# Substitutions in a minibinder against a Pseudonocardia lumazine-binding protein

The starting design is a 79-residue minibinder with three helices, set against a lumazine-binding protein from Pseudonocardia, or possibly one domain of it. All structures and outcomes here are computed predictions, and real binding may differ.

Target sequence: MLPRLVRLAAPVLALGLLAGCSGGGGGDAPPAPDASAQARDAVTATFTAYSQALLRRDFTTACLSLTDDAKKALVADLNQRNIPAQTCEQSYAALYATDAATALDEQGRTITVTDVKVDGASASLTYSGSVKGKQLTQTLRAVQVAGGWQIAPGA

Starting design: QLPPGSFFSEEQLRVIFEAVADKLADRAIEAADLPGLSREEIKRELRRGPIYGPQEPASPEAAARQAVYQKVIREHFSQ

Structure prediction before any mutation:
């Protein structure tokens, strides 16, 4: 739904054309659609699709939401904690086969997105969710790629 | 360009992976005698990171524990 470009021909009436040729009459273009709001919504939609895929154990869909660097970071985090995995899908399969799955599902069911900031092709998304009854707040990074947004590794 | 960061936050790592270390500690205690270590000490070692890496174990006792941990990790995550 992005046909709201400023190419509207509405400001030029036939009688208004002669008056509208004055130097100040047409100086202000109609406001552009709020591209920032659209980008914030798209980042939120990406995160929501990712978190819902994990709840369904649809690890293929969840991993499509990650950049290649985020997939590598996930694998590294698991191996650092003695959970062997080689791919993003294997990482989530191994993680959700442990008792950690209960806490992860609680977090996924209680997610609230509380802030999204977009700066060009980069974004941050802040969310909260409950883990073992305790509210945790996290901020993730996203980057724009062809066809949408992907979750990037943390700082 | 900065190196890639970790995927999980420190808080997520602590909360989420505590259960994994707990299970692996139970498996390690079942699998072998680990003289001189409490269950909490074994959990702490399992949470510290890779059980082996480029760094050699500090003692023959540490090497023996590391071998038990490697075996238990392989068996627990084997499909």

The binder's opening loop lays F7 against target L66, A70, A73 and L74, and F8 against L74 and D77. Both phenylalanines also hydrogen-bond through their backbones to target D77. Along helix 1, binder V15, I16, F17 and V20 meet a largely hydrophobic surface that includes target L78, I83, L95, L104 and V131.

Helices 2 and 3 gather around the target's stretch from Q80 to P84. Helix 2 offers backbone hydrogen bonds to target N82. On helix 3, binder I73 rests on target N82 and P84, and binder F77 on I83, P84 and T98.

## Trial 1: F77→E

Binder F77, on helix 3, becomes glutamate, and computed binding goes down sharply. The phenyl ring covers target I83, P84 and T98, whereas the glutamate variant cannot be placed reliably on the target. A likely reason is that a carboxylate pays heavily to leave water, and this mostly nonpolar patch offers no positive charge in return.

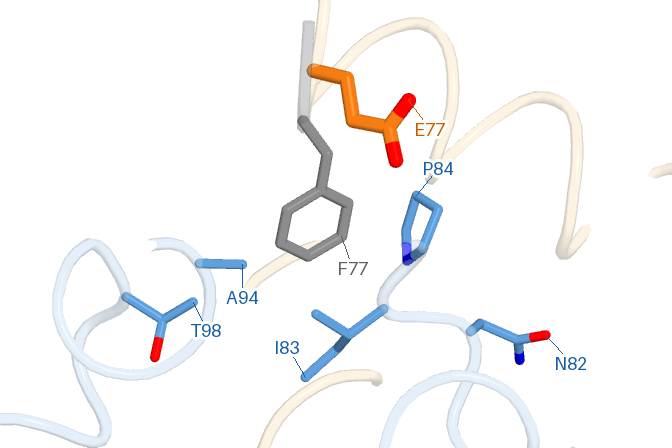
F77→E is laid onto the earlier design's pose near target I83, P84 and T98, with the old side chain gray, the new one orange and target residues blue. The close-ups each come from a single predicted structure, whose polar contacts are dashed; the text follows the consensus of the predictions, so the two can differ.

## Trial 2: F77→Y

Tyrosine at the same position also sends computed binding far below that of the starting design. The ring is retained and only a hydroxyl is added, yet the prediction settles on no dependable pose. There are no new contacts to inspect, but the site may tolerate neither extra length nor polarity at the ring's tip.

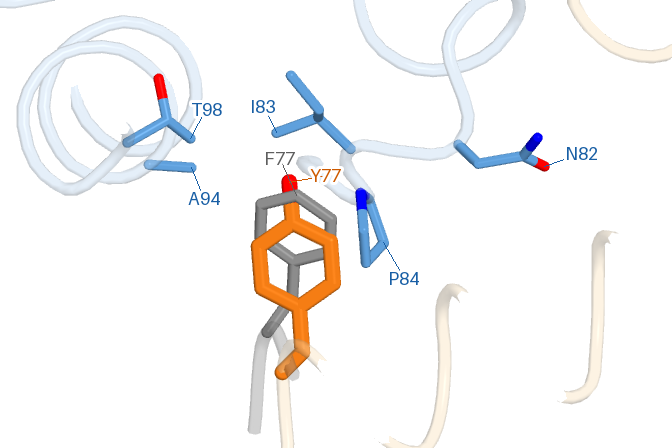
F77→Y is shown with target N82, I83, P84, A94 and T98.

## Trial 3: I73→R

With arginine replacing binder I73, a turn earlier on helix 3, computed binding goes down. Isoleucine lies against target N82 and P84, while the arginine variant's placement is uncertain. A long, charged side chain is plausibly a poor substitute for a compact hydrophobic one here. The starting design remains the best design so far.

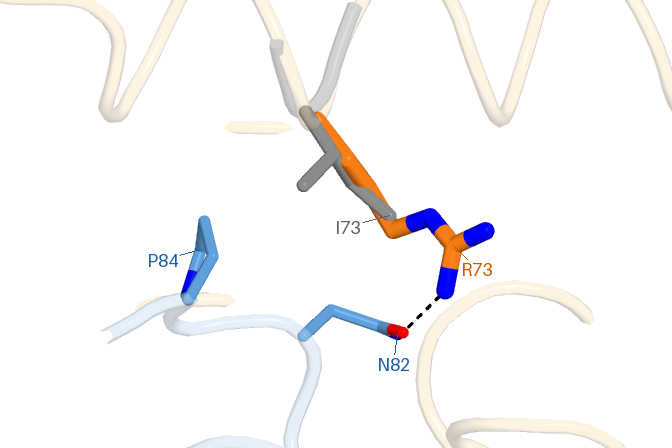
I73→R appears beside target N82 and P84.

## Trial 4: Q70→R

Binder Q70, another turn back along helix 3, becomes arginine, and computed binding goes up sharply. Glutamine has no consistent partner, but arginine lies against target N82.

The effects spread. Binder R74 gains a backbone-to-backbone hydrogen bond with target N82, binder V20 reaches target D99, and binder I16 trades target L104 for L95. Binder F77 loses touch with target P84. The gain may therefore come from both the added contact at N82 and a reseating of the binder, with no sign of a salt bridge from the new arginine. Q70→R is carried forward.

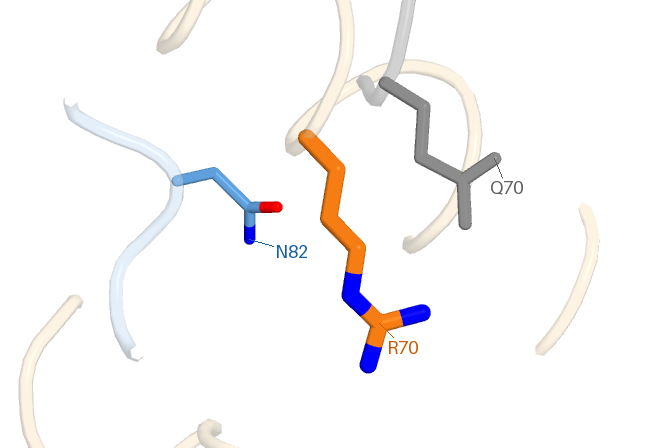
Q70→R is shown next to target N82, with the old binder laid onto the new pose.

## Trial 5: Q79→S

Changing the binder's last residue, Q79, to serine brings computed binding down a long way from the best design so far. Neither side chain holds a stable contact with the target, so local contacts do not explain the result. Elsewhere, binder K23 leaves target D99, and both the R70 packing and the R74 hydrogen bond at target N82 disappear. The terminus may influence how helix 3 sits.

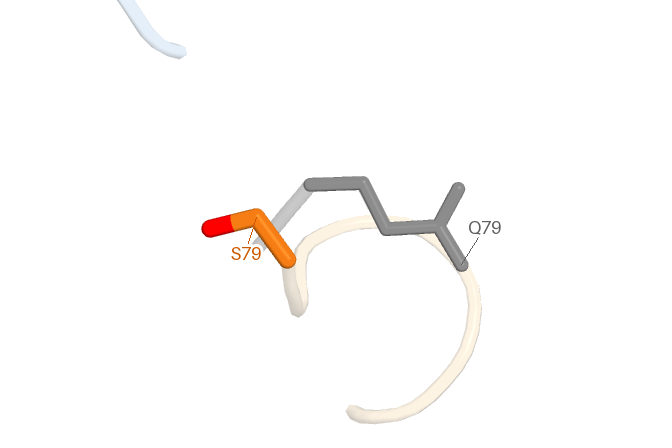
Q79→S is shown with no target residue close enough to be drawn.

## Trial 6: F77→Y

Binder F77 becomes tyrosine, now in the design carrying R70, and computed binding goes down steeply. In this design phenylalanine touches target I83, L95 and T98, of which tyrosine keeps only T98. Binder I16 slips from target L95 back to L104, binder A19 leaves target A100, and the R74 backbone bond to target N82 is lost. The hydroxyl seems to keep the ring out of its hydrophobic seat, with consequences reaching helix 1.

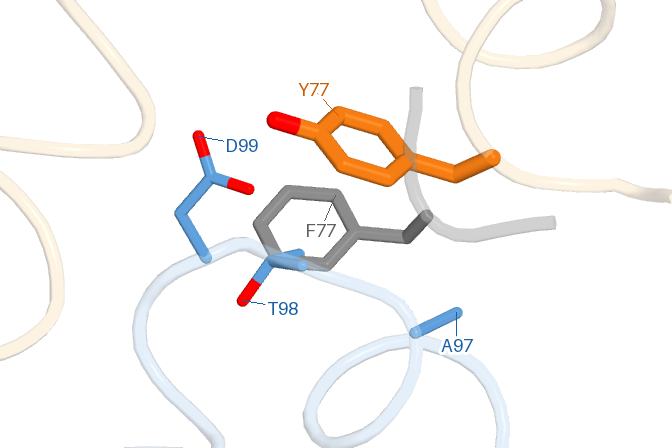
F77→Y appears near target A97, T98 and D99, with the old binder laid onto the new pose.

## Trial 7: E11→H

Histidine takes the place of binder E11 on helix 1, and computed binding goes down. In the best design so far, glutamate only grazes target Q138. Histidine lies against target L136 and Q138 and hydrogen-bonds to the latter, while binder Y52 gains contact with target R81.

These added contacts do not account for the decline. One possibility is the loss of negative charge near target K134, with which E11 forms a salt bridge in the starting design.

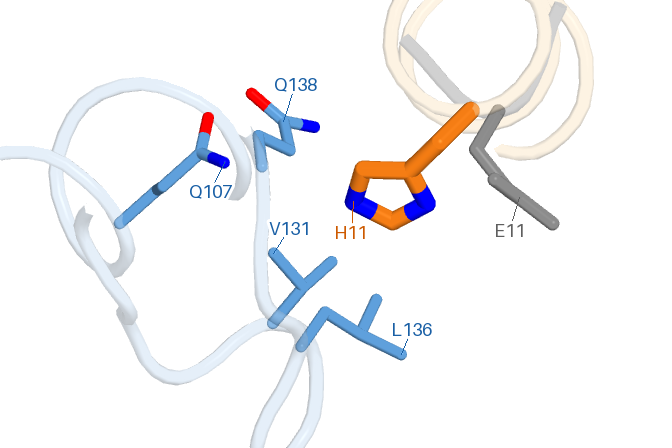
E11→H is shown among target Q107, V131, L136 and Q138.

## Trial 8: I73→L

When binder I73 becomes leucine, computed binding goes down. The side chain's contact moves from target N82 to I83, and binder V15 picks up target A103. Leucine matches isoleucine in size and is similarly hydrophobic, but branches one carbon farther from the backbone. Together with the arginine result, this suggests that position 73 depends on shape as well as nonpolar character.

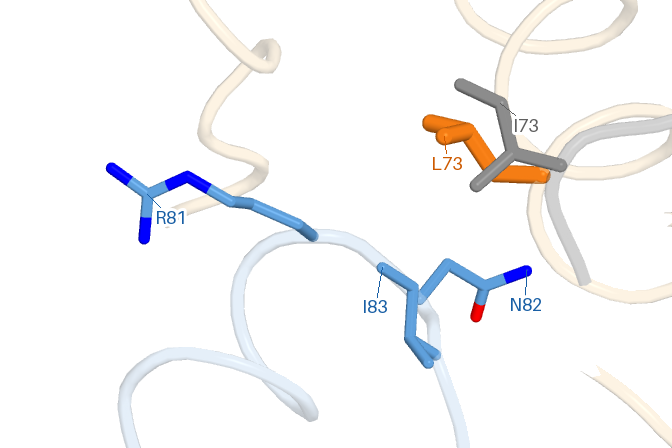
I73→L is drawn with target R81, N82 and I83.

## Trial 9: P50→V

Valine replaces binder P50 in helix 2, and computed binding goes up. Proline only brushes target R81, whereas valine hydrogen-bonds to it through the backbone. Neighbouring binder I51 gains a backbone bond to R81 too, while binder F17 loses its contact with that residue.

Proline's ring restricts the main chain, so removing it may let this segment turn its backbone groups toward R81. The best design so far now carries P50→V/Q70→R.

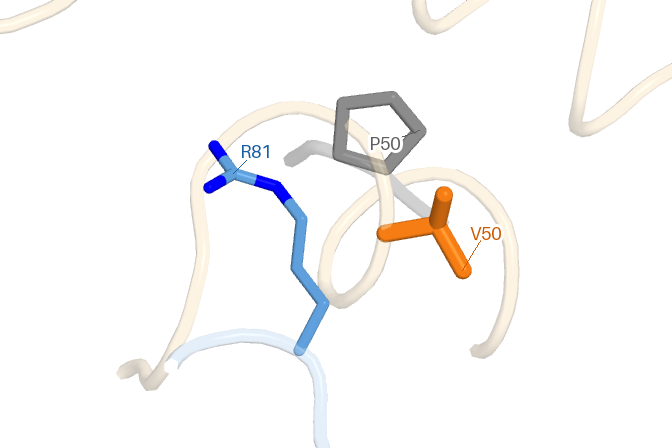
P50→V is shown beside target R81.

## Trial 10: F77→I

Putting isoleucine at binder position 77 drives computed binding far down. The new side chain keeps target I83 and T98 but touches A94 instead of L95. Binder F8 also loses target L78, and R74 loses its backbone bond to target N82. Hydrophobicity alone appears insufficient: a shorter, branched side chain probably cannot match the reach and flat face of the phenyl ring.

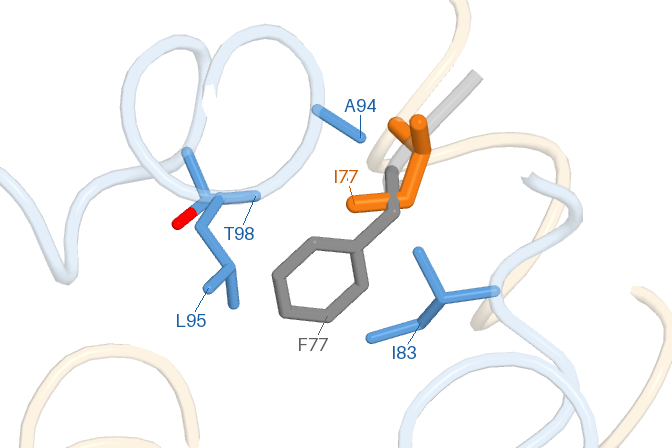
F77→I appears among target I83, A94, L95 and T98.

## Trial 11: V15→Y

Binder V15, on helix 1, becomes tyrosine, and computed binding goes down. Valine rests on target V131. Tyrosine keeps that contact and adds L136, but across the interface the backbone bond between binder R74 and target N82 disappears. The bulky ring may nudge the whole binder out of position, though the contacts leave the cause uncertain.

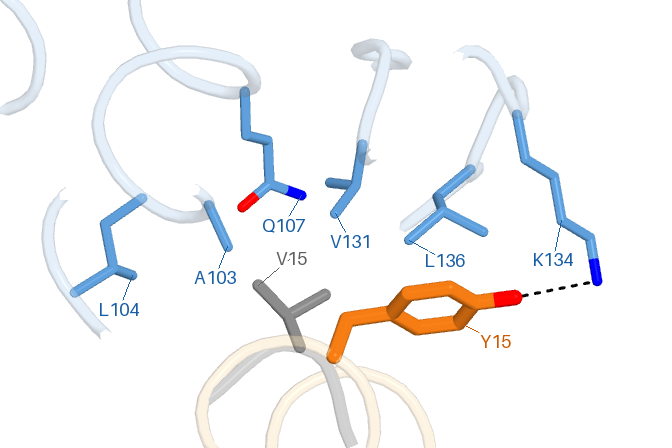
V15→Y is shown with nearby target residues, including L104, V131, K134 and L136.

## Trial 12: R74→N

Swapping binder R74 on helix 3 for asparagine leaves computed binding about level. Arginine bonds backbone to backbone with target N82 and leans on P84. Asparagine instead lies against N82 and makes its own hydrogen bond to that residue's backbone, while binder F8 loses target L78. One way of holding this loop apparently replaces another, with no need for the charge. The best design so far keeps R74.

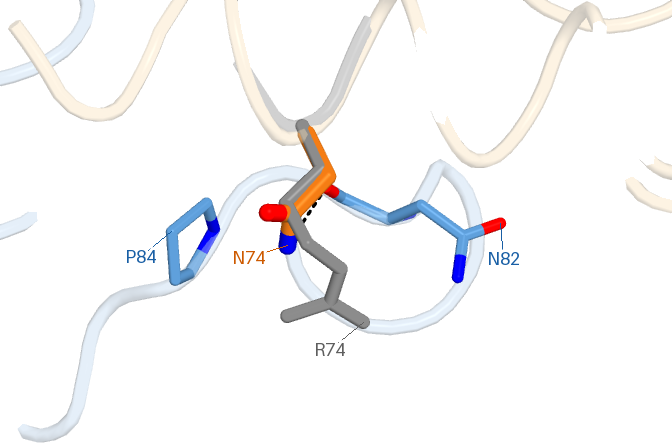
R74→N is drawn next to target N82 and P84.

## Trial 13: I73→Q

With glutamine in place of binder I73, computed binding goes down sharply. Isoleucine now covers both target N82 and I83, and glutamine exchanges that packing for a hydrogen bond to the backbone of target R81. An amide already bonds well with water, so the new bond probably repays little of the lost packing. Arginine, leucine and glutamine all fall short of isoleucine here.

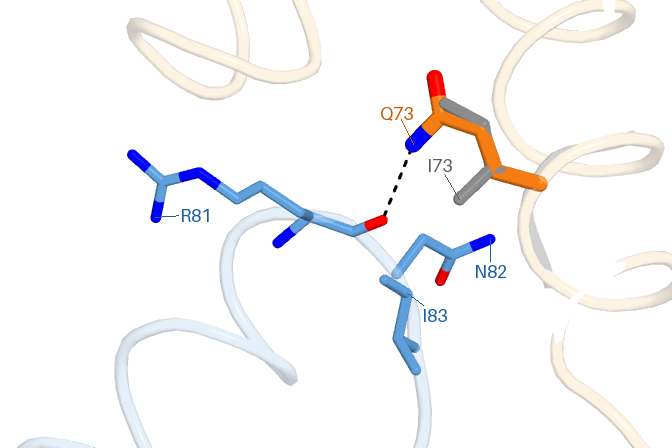
I73→Q appears alongside target R81, N82 and I83.

## Trial 14: F77→Y

Tyrosine replaces binder F77 in the design carrying V50 and R70, and computed binding goes down. The ring retains target I83 and T98 but trades L95 for A94. Binder F8 loses target L78, binder V20 loses target D99, and the R74 backbone bond to target N82 breaks.

The penalty is milder than in the earlier tyrosine trials. Still, every replacement at 77 with a reliable pose misses target L95, which suggests that reaching it is part of phenylalanine's advantage.

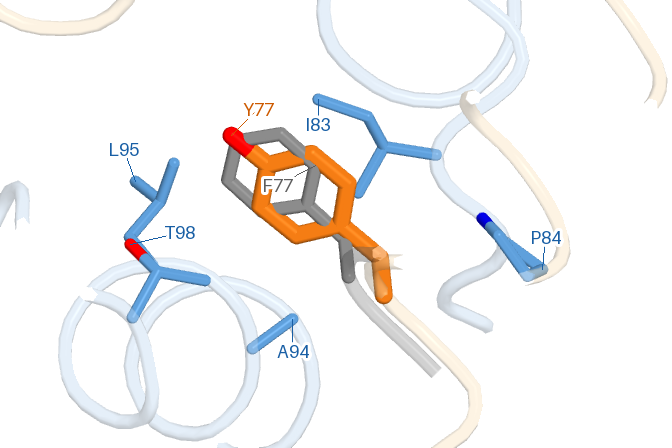
F77→Y is shown among target I83, P84, A94, L95 and T98.

## Trial 15: R70→T

Binder R70 becomes threonine, and computed binding is essentially unchanged. Threonine still touches target N82 and adds a hydrogen bond to it. That may offset the losses elsewhere: binder F8 with target L78, V20 with D99, and the R74 backbone bond with N82. The same losses accompany the decline in trial 14, so by themselves they are a weak guide to the outcome. R70 stays.

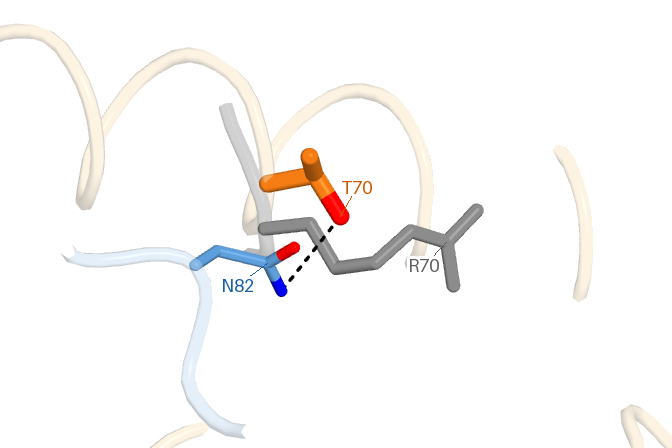
R70→T is drawn beside target N82.

## Trial 16: R70→L

Leucine at binder position 70 holds computed binding roughly steady. It rests on target N82, as arginine does, and adds a backbone hydrogen bond to it. Binder R74 exchanges its backbone bond with N82 for packing, and binder F8 loses target L78.

Arginine, threonine and leucine differ widely in chemistry, yet all touch N82, which the original glutamine does not do consistently. That contact seems to matter more than charge. The substitution is not carried forward.

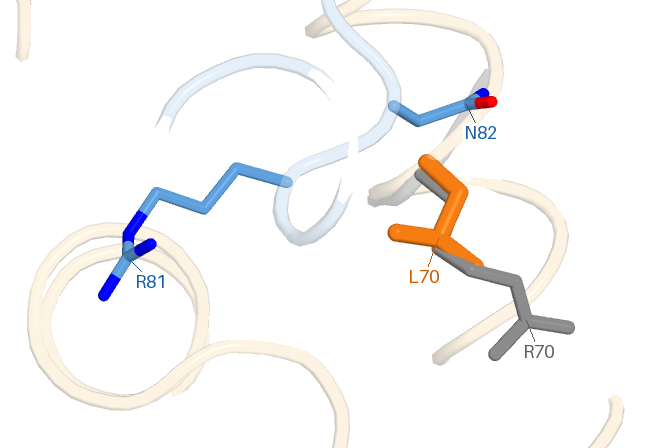
R70→L is shown with target R81 and N82.

## The final design: P50→V/Q70→R

The best design overall carries P50→V/Q70→R. Its computed binding is far above that of the starting design, and its interface is predicted with confidence.

Final sequence: QLPPGSFFSEEQLRVIFEAVADKLADRAIEAADLPGLSREEIKRELRRGVIYGPQEPASPEAAARQAVYRKVIREHFSQ

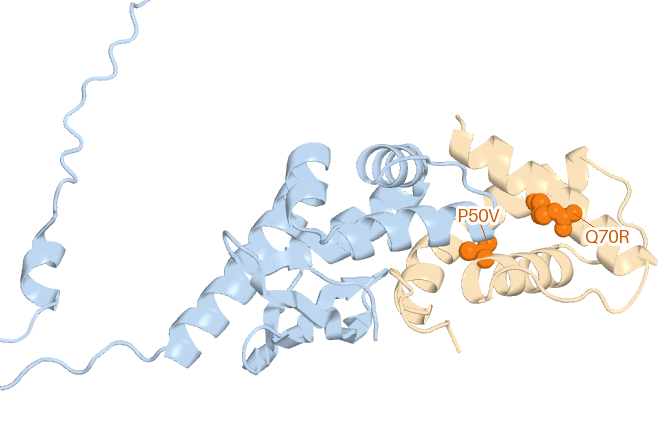
The whole final complex shows the target in pale blue and the binder in pale orange, with the changed side chains V50 and R70 as orange spheres.

## What this target wants from a binder

The predictions favor a close fit around target R81 to P84 and the neighbouring patch of L95 and T98. Among the residues tried, binder position 77 does best with phenylalanine, spanning target I83, L95 and T98, and position 73 with isoleucine, against N82 and I83. Position 70 benefits from a residue that engages target N82, whether arginine, threonine or leucine, and position 74 accepts arginine or asparagine. At position 50, valine is favored over proline, probably because it allows backbone hydrogen bonds to target R81.

The rest of the modelled interface includes binder F7 and F8 around target L74 and D77, the nonpolar face of helix 1, and a salt bridge from binder K23 to target D99, although most of these positions go untested.

The predictions argue against charge, a hydroxyl or a smaller branched side chain at 77, and against polar or differently branched residues at 73. They also prefer valine to tyrosine at 15, glutamate to histidine at 11, and glutamine to serine at 79. Extra contacts do not guarantee stronger computed binding, and a residue with no lasting target contact can still matter.